Mutating a helical minibinder against an archaeal HEPN protein

The binder covers a surface of an archaeal HEPN domain-containing protein where a helical face, mixing charged and hydrophobic side chains, meets two loops. All structures and binding effects described here are computed, not measured.

Target sequence: MSTIEEAREELKRADHLIYVSLKYTRTCDIILNIFKRLIVAHEFAIDSSLDFFKNKKNSNVSVPDSKTSKAELLLKLKKNYKPHIDAYFLMKKIENSDFDRREEYRKHVTMISKIEPDKDYEVDVPKVMDFFEKTKEFVSLVEEDIS

Starting binder sequence: GKEEIKKEIRQMIKEINQIMLVPVKADEKAIDELLKKYGPDGLETEEGKEIQAETHKFMDNSLLPIANLDDDILDELEQ

This is the structural model for those sequences.
Amino acid sequence: MSTIEEAREELKRADHLIYVSLKYTRTCDIILNIFKRLIVAHEFAIDSSLDFFKNKKNSNVSVPDSKTSKAELLLKLKKNYKPHIDAYFLMKKIENSDFDRREEYRKHVTMISKIEPDKDYEVDVPKVMDFFEKTKEFVSLVEEDIS
Amino acid sequence: GKEEIKKEIRQMIKEINQIMLVPVKADEKAIDELLKKYGPDGLETEEGKEIQAETHKFMDNSLLPIANLDDDILDELEQ
């Protein structure tokens, strides 16, 4: 299974979490699980794109080991990926921050992530779906570019 | 009063969600195993369709309608 196929597999897990699991169990824990899948999908897509540049572009690019450095390198190589790389970094910050739970168990469930000392980021169901759609766009864009 | 009713409805919604968590977790595990076995198309196999239909039928016909009704009532009370 190719790296880009692994990204698509993670998107299928996210789809199920959004349209099935979150439908029945409206918790911040499910929101976090969705974010985890979207983050991993980005990382597979980033790896797939960097492998393409290394192998097909006859580039002297040395691919770093860390996921953050990989994303930063890809941004330097493909400036049109910036909205997707920015979304990746935002999701990682949201996932790694402390959070409050608002309206848990309800349709209006919201994870309030404390991304900065003075700044809360609210993740409700529409916001989760926006991140999901953007991640699907990134994976499709990478798949097109490396094909 | 109104605040006591809201509190009872919130507790009922929570309890229904917690009951549904058990089959939801089993469903998530089954889906993960299908994706590992068949890749991204695993959910569209006959095996995948059968697993999803059984779990969803029970929750869609019994617990979810109750939770949604309670959620709608709570929305009305909070206006």

The binder has 79 residues, with two helices joined by a loop. Mutations are always in the binder, and three-letter names denote target residues unless marked as the binder's. Each design is made from the current lead and compared with it, beginning with the starting sequence.

1. The first design changes glutamate 8 to lysine, proline 23 to valine and histidine 56 to asparagine. Only the histidine, in the second helix, has steady contacts, resting on Val20 and Tyr24. Computed binding goes down sharply. The asparagine holds neither contact, and the first helix loses a salt bridge to Glu103 and some packing on Tyr105. No one mutation can be singled out as the cause.

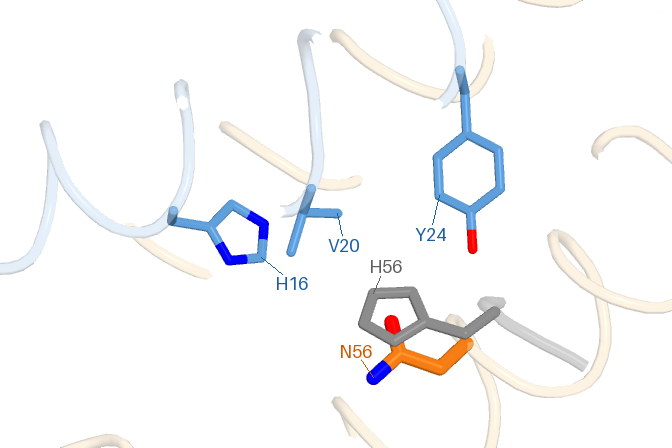
Histidine 56 to asparagine near His16, Val20 and Tyr24, with the old side chain gray, the new one orange and target residues blue. In every panel, a dashed line is a polar contact in that particular model; the discussion ignores those that don't recur across predictions.

2. This design changes glutamate 28 to tyrosine, leucine 35 to isoleucine, aspartate 60 to glutamate and glutamate 78 to isoleucine. Glutamate 28 touches Leu17 and hydrogen-bonds to Ser21, while the leucine lies against Glu9, Lys12 and Arg13. The aspartate pairs with Lys23 and hydrogen-bonds to Tyr24, and glutamate 78 pairs with Arg106. The result is a far poorer predicted binder, with no reliable placement on the target. Disturbing several polar contacts at once may be responsible.

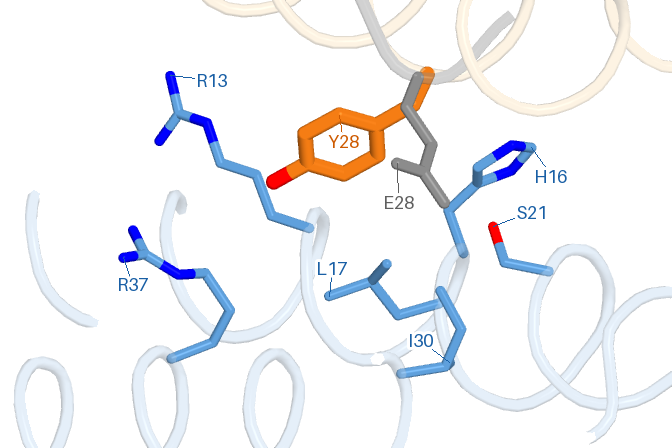
Glutamate 28 to tyrosine among Arg13, His16, Leu17, Ser21 and Ile30.

3. Here the mutations are glutamate 28 to phenylalanine, lysine 36 to arginine and leucine 64 to glutamate. The glutamate contacts Leu17 and Ser21, the lysine grazes Glu9 and Arg13, and the leucine covers Lys23 and Tyr24. The set is predicted to weaken binding greatly, leaving the docking uncertain. Phenylalanine cannot keep the hydrogen bond to Ser21, and a charge at position 64 probably suits the Tyr24 ring poorly.

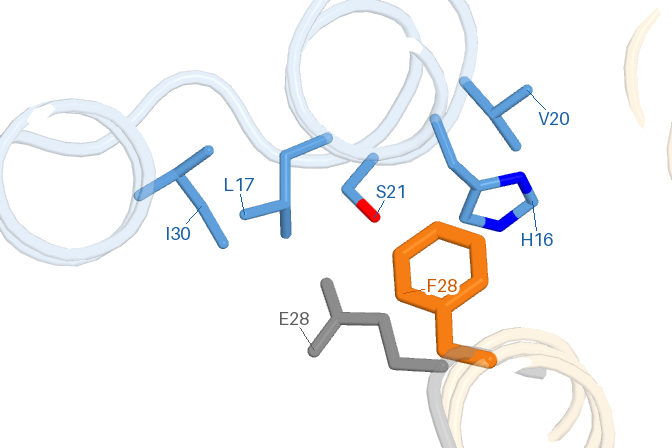
Glutamate 28 to phenylalanine, overlaid on the lead's pose near Leu17, Val20 and Ser21.

4. Three mutations fall in the first helix: lysine 14 to tyrosine, leucine 21 to lysine and leucine 35 to valine. The old residues rest, respectively, on Tyr105, on Thr25, and on Glu9, Lys12 and Arg13. Computed binding falls steeply, and no dependable complex emerges. One possible cost is the lysine at position 21, which brings a charge to a nonpolar contact.

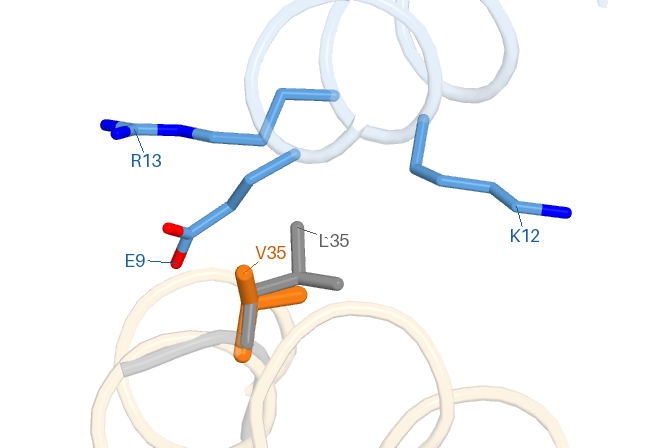
Leucine 35 to valine beside Glu9, Lys12 and Arg13.

5. The next design changes arginine 10 to methionine, asparagine 17 to aspartate, glutamate 44 to proline and glutamate 78 to aspartate. The arginine pairs with Glu103, and the asparagine hydrogen-bonds to the backbone of Arg26 and Tyr105. Glutamate 44 brushes Lys12, and glutamate 78 pairs with Arg106. Predicted binding is much weaker, and the binder's position is unresolved. Aspartate lacks asparagine's hydrogen-bond donor and may sit badly against the target's backbone.

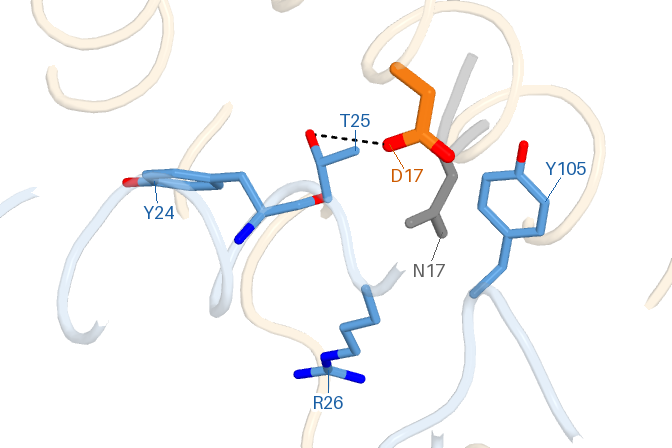
Asparagine 17 to aspartate near Tyr24, Thr25, Arg26 and Tyr105.

6. This design changes aspartate 32 to lysine, leucine 35 to lysine and aspartate 75 to glutamate. Both aspartate 32 and the leucine meet Arg13, the first through a salt bridge, while aspartate 75 bonds to Arg106 and His108. It is a much poorer predicted binder. Lysine 32 has no steady partner, and glutamate 75 makes only fleeting contact. Lysine 35 pairs with Glu9 but also lies near Arg13, so repulsion has probably replaced attraction at that arginine.

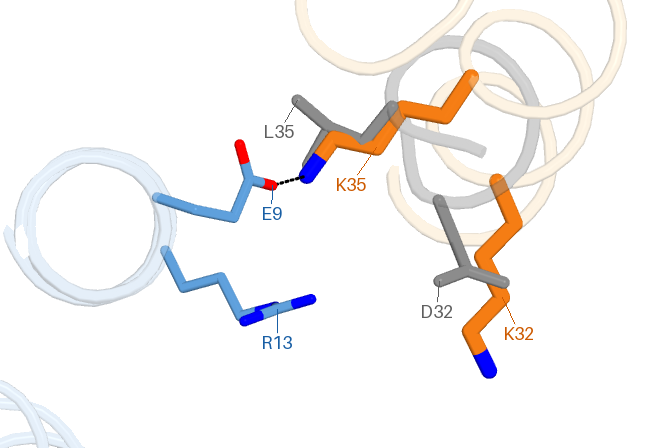
Leucine 35 to lysine and aspartate 32 to lysine near Glu9 and Arg13, with the old binder overlaid on the new pose.

7. The mutations are asparagine 17 to tyrosine, aspartate 60 to arginine, aspartate 71 to tryptophan and aspartate 75 to tyrosine. The asparagine bonds to the backbone of Arg26 and Tyr105, aspartate 60 pairs with Lys23, and the other two aspartates pair with Arg106. Computed binding drops heavily, with no trustworthy arrangement of the chains. Removing three acids that face basic residues is a likely reason.

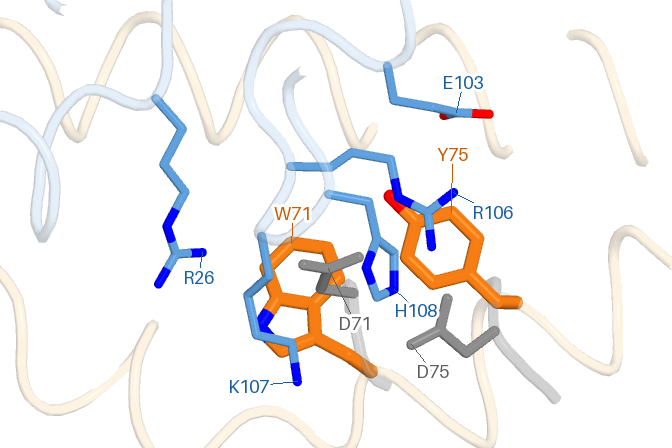
Aspartate 71 to tryptophan and aspartate 75 to tyrosine, overlaid on the lead's pose near Arg106, Lys107 and His108.

8. This design combines arginine 10 to tryptophan, leucine 35 to aspartate, histidine 56 to tryptophan and aspartate 71 to valine. The old residues contact, in order, Glu103; Glu9, Lys12 and Arg13; Val20 and Tyr24; and Arg106 and Lys107. The combination is predicted to weaken binding severely, and the model cannot place the binder with confidence. Valine cannot reproduce the aspartate's salt bridge, and the tryptophans may crowd the interface.

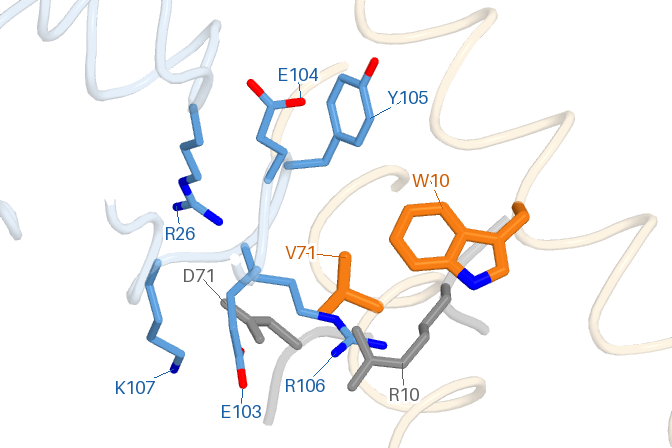
Aspartate 71 to valine and arginine 10 to tryptophan near Arg26 and the loop from Glu103 to Lys107.

9. Here the mutations are glutamate 28 to glutamine, methionine 59 to leucine, aspartate 70 to methionine and aspartate 75 to threonine. The glutamate contacts Leu17 and Ser21, the methionine rests on Tyr24, aspartate 70 has no steady partner, and aspartate 75 bonds to Arg106 and His108. Computed binding goes up, and all four carry forward in the new lead. Glutamine and leucine keep their predecessors' contacts, threonine hydrogen-bonds to Arg106, and methionine 70 stays unengaged. The binder's Asn68 gains contact with Lys107, while its Arg10 leaves Glu103. A neutral amide may be easier to bury against Leu17 than a charge, though its effect is not isolated.

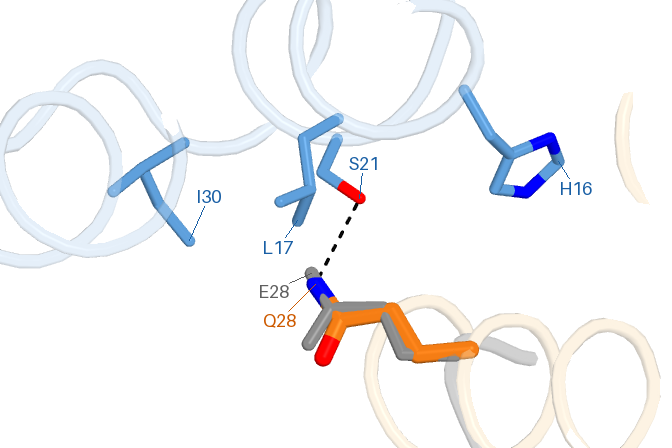
Glutamate 28 to glutamine beside His16, Leu17, Ser21 and Ile30.

10. This design changes methionine 20 to threonine, valine 24 to leucine and glutamate 78 to tyrosine. The first two rest on Tyr24, the valine also touches Ser21, and the glutamate pairs with Arg106. It is a poorer predicted binder. Threonine adds hydrogen bonds to Thr25 and the Tyr24 backbone, and leucine keeps the valine's contacts. However, the tyrosine finds no partner and the binder's Leu21 leaves Thr25, losses that may outweigh the new bonds.

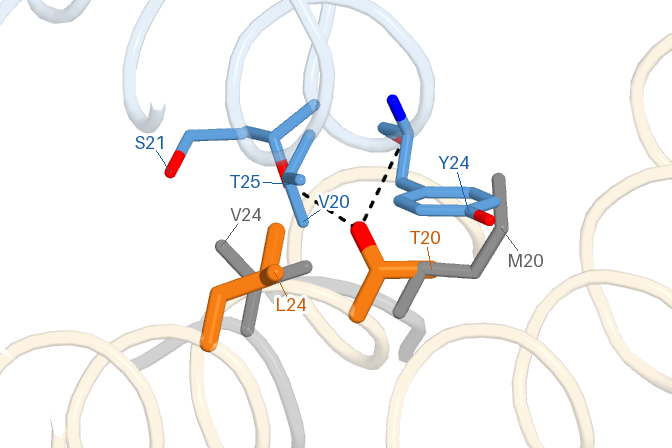
Valine 24 to leucine and methionine 20 to threonine near Val20, Ser21, Tyr24 and Thr25.

11. The mutations are leucine 21 to glutamine, aspartate 71 to alanine and leucine 74 to glutamine. The leucines lie on Thr25 and Arg106 respectively, and the aspartate bonds to Arg106 and the Lys107 backbone. Computed binding goes down by a wide margin. Both glutamines keep their partners, but alanine hardly reaches the loop, and the binder's Asn17 loses its bonds to the target backbone. The missing aspartate is a plausible cause, consistent with designs 7 and 8.

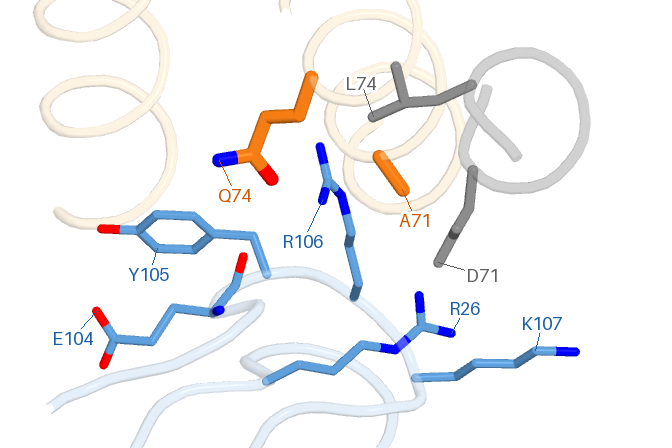
Aspartate 71 to alanine and leucine 74 to glutamine near Arg26, Tyr105, Arg106 and Lys107.

12. Next come asparagine 17 to leucine, aspartate 27 to histidine and leucine 64 to tyrosine. The asparagine sits against Arg26 and Tyr105, the aspartate hydrogen-bonds to His16, and the leucine covers Lys23 and Tyr24. These mutations are predicted to weaken binding greatly, and no convincing complex forms. Position 17 may need a small, neutral polar residue, which would also fit designs 5 and 7.

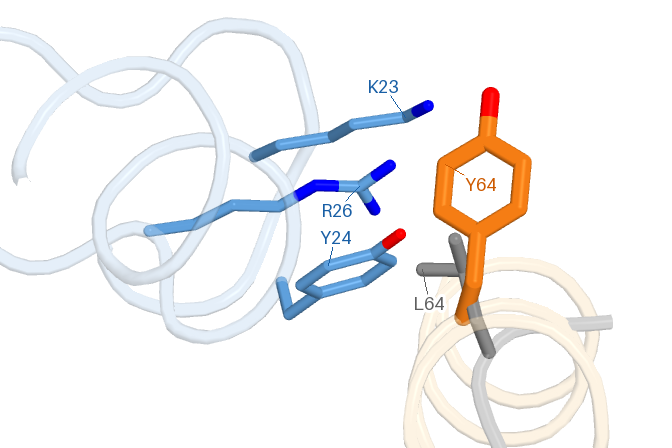
Leucine 64 to tyrosine beside Lys23, Tyr24 and Arg26.

13. This design changes lysine 36 to tryptophan, histidine 56 to tyrosine, aspartate 60 to valine and glutamate 78 to tryptophan. The lysine skims Glu9 and Arg13, the histidine rests on Val20 and Tyr24, and the acids pair with Lys23 and Arg106 respectively. Predicted binding is far weaker, with the docking again in doubt. Valine and tryptophan cannot form those salt bridges, and the added bulk may be hard to accommodate.

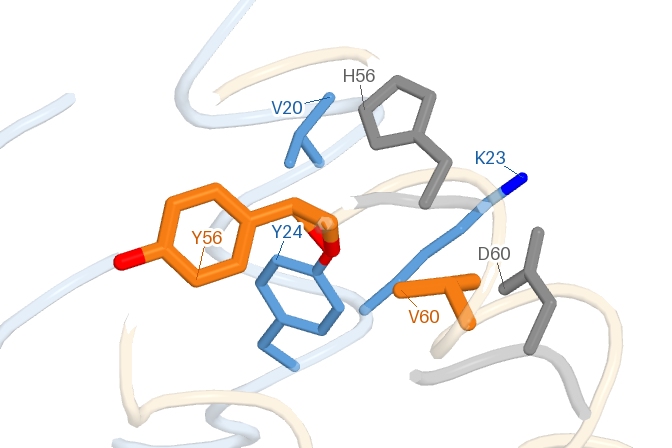
Aspartate 60 to valine and histidine 56 to tyrosine near Val20, Lys23 and Tyr24.

14. The mutations are methionine 12 to lysine, proline 23 to valine and histidine 56 to asparagine. Only the histidine steadily touches the target, at Val20 and Tyr24. The set is predicted to strengthen binding, and this design becomes the current lead. Lysine and valine make no steady contacts, and asparagine makes only faint ones. The binder's Val24, Pro40 and Leu63 gain packing on Thr25, Glu5 and Tyr24 respectively, while its Asn17 gives up its bonds to the target backbone. Removing a proline may regularize the first helix. Yet design 1 shares two of these mutations, so the benefit seems to depend on the rest of the sequence.

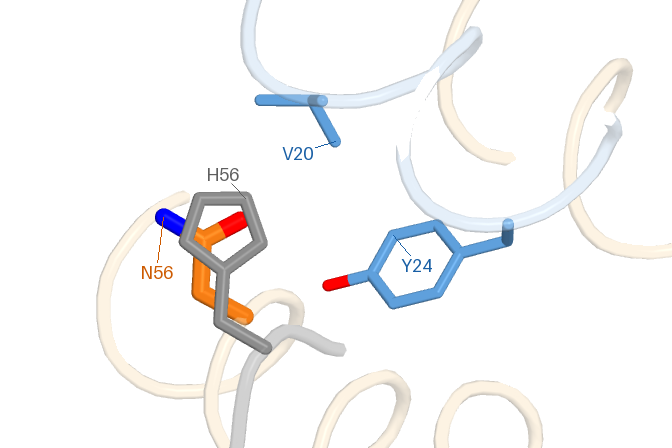
Histidine 56 to asparagine beside Val20 and Tyr24.

15. This design changes isoleucine 13 to valine, leucine 21 to valine, leucine 35 to histidine and leucine 59 to methionine. The old residues lie, in order, on Tyr105, Thr25, the Lys12 and Arg13 pair, and Tyr24. Computed binding declines steeply. The valines and methionine keep their partners, but histidine trades Arg13 for Glu9, and the binder's Met20 and Pro40 lose Tyr24 and Glu5 respectively. Several small losses of hydrophobic packing may add up.

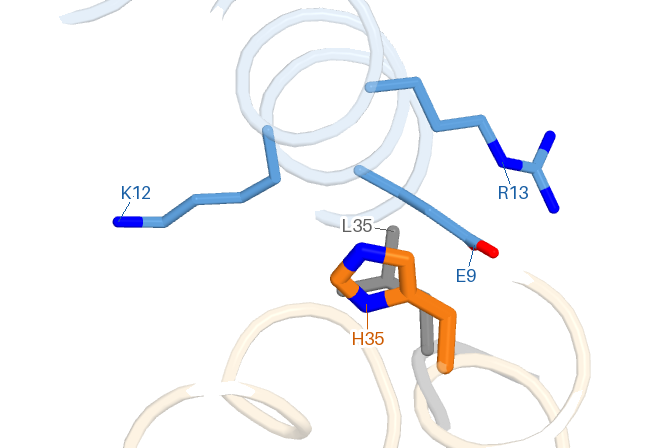
Leucine 35 to histidine near Glu9, Lys12 and Arg13.

16. Here the mutations are leucine 35 to valine, leucine 59 to methionine and asparagine 68 to tyrosine. Leucine 35 touches Lys12 and Arg13, leucine 59 touches Tyr24, and the asparagine hydrogen-bonds to Arg26. The result is a poorer predicted binder. Valine exchanges Lys12 for Glu9, and tyrosine only brushes Arg26. Methionine stays on Tyr24, but the binder's Met20 and Ala67 leave it. The lost hydrogen bond and thinner packing probably both contribute.

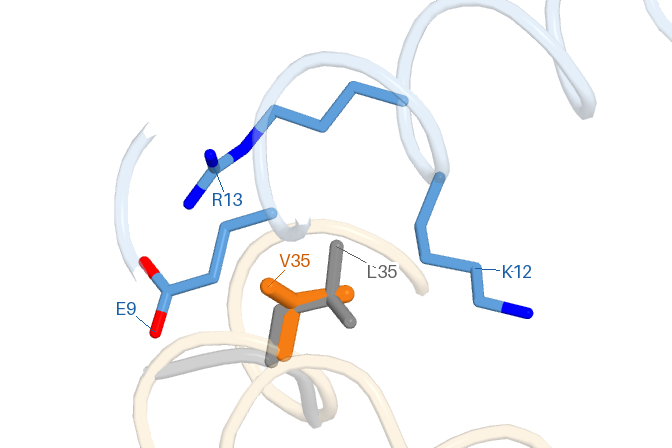
Leucine 35 to valine against Glu9, Lys12 and Arg13.

17. This design combines isoleucine 13 to alanine, leucine 43 to phenylalanine, leucine 63 to isoleucine and glutamate 78 to leucine. The isoleucine rests on Tyr105, leucine 43 in the loop grazes Lys12, leucine 63 lies on Tyr24, and the glutamate pairs with Arg106. Computed binding goes down a great deal. Phenylalanine settles against Lys12 and isoleucine 63 retains Tyr24, but alanine scarcely reaches Tyr105 and leucine 78 makes no lasting contact. Those two losses are the likeliest explanation.

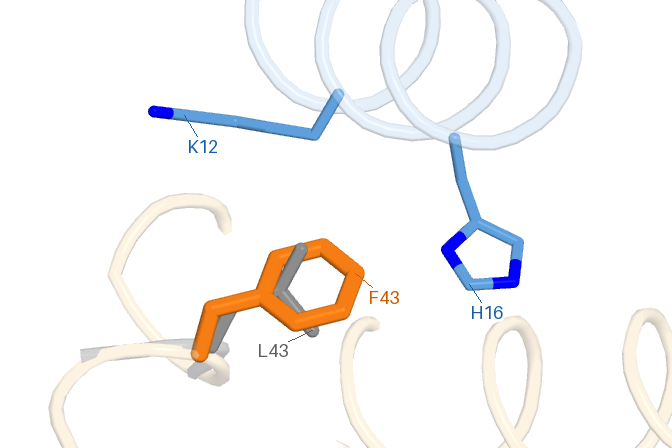
Leucine 43 to phenylalanine near Lys12 and His16.

18. The mutations are asparagine 56 to glutamine, leucine 59 to methionine and threonine 75 to glutamate. The asparagine lightly touches Val20 and Tyr24, the leucine rests on Tyr24, and the threonine hydrogen-bonds to Arg106. Predicted binding is essentially unchanged, and the current lead stays. Glutamine reaches Val20, glutamate forms a salt bridge with Arg106, and methionine keeps Tyr24. As in designs 15 and 16, which also carry methionine 59, the binder's Met20 leaves Tyr24, perhaps offsetting the gains.

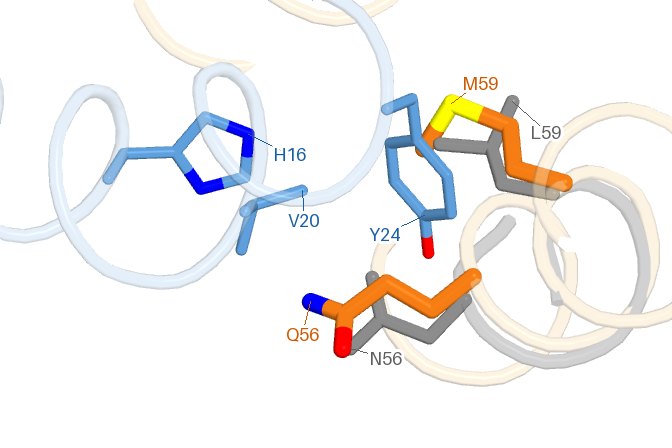
Asparagine 56 to glutamine and leucine 59 to methionine near His16, Val20 and Tyr24.

Design 14 is the best overall, with a confidently modelled interface and far stronger predicted binding than the start. It carries the four mutations of design 9 and its own three.

Final binder sequence: GKEEIKKEIRQKIKEINQIMLVVVKADQKAIDELLKKYGPDGLETEEGKEIQAETNKFLDNSLLPIANLMDDILTELEQ

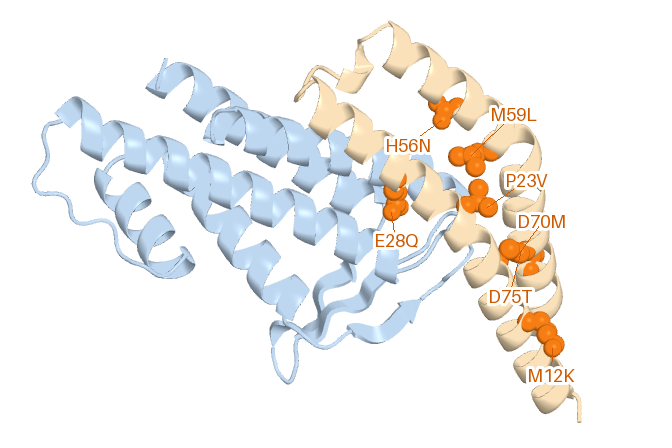
The final complex, with the target pale blue, the binder pale orange and side chains that differ from the start as orange spheres.

The predictions favor a binder that covers the target's two exposed tyrosines with nonpolar side chains, although mutations made in groups leave each position's role an inference. The binder's Met20, Leu59, Leu63, Leu64 and Ala67 surround the target's Tyr24, while its Ile13, Lys14, Asn17, Met70 and Leu74 meet the target's Tyr105. Leucine is also favored at binder position 21, against Thr25, and at 35, against Lys12 and Arg13.

Around this packing, the predictions favor acids opposite the target's basic residues: binder Asp32 for Arg13, Asp60 for Lys23, Asp71 for Arg26 and Arg106, and Glu78 for Arg106. Neutral amides suit binder positions 17, 28 and 68, and position 75 can accept threonine or glutamate. The changes to avoid are removing those acids, placing lysine near Arg13, shortening the hydrophobic residues at binder positions 13, 21 and 35, and putting tyrosine, phenylalanine or tryptophan at positions 17, 28, 56 or 71.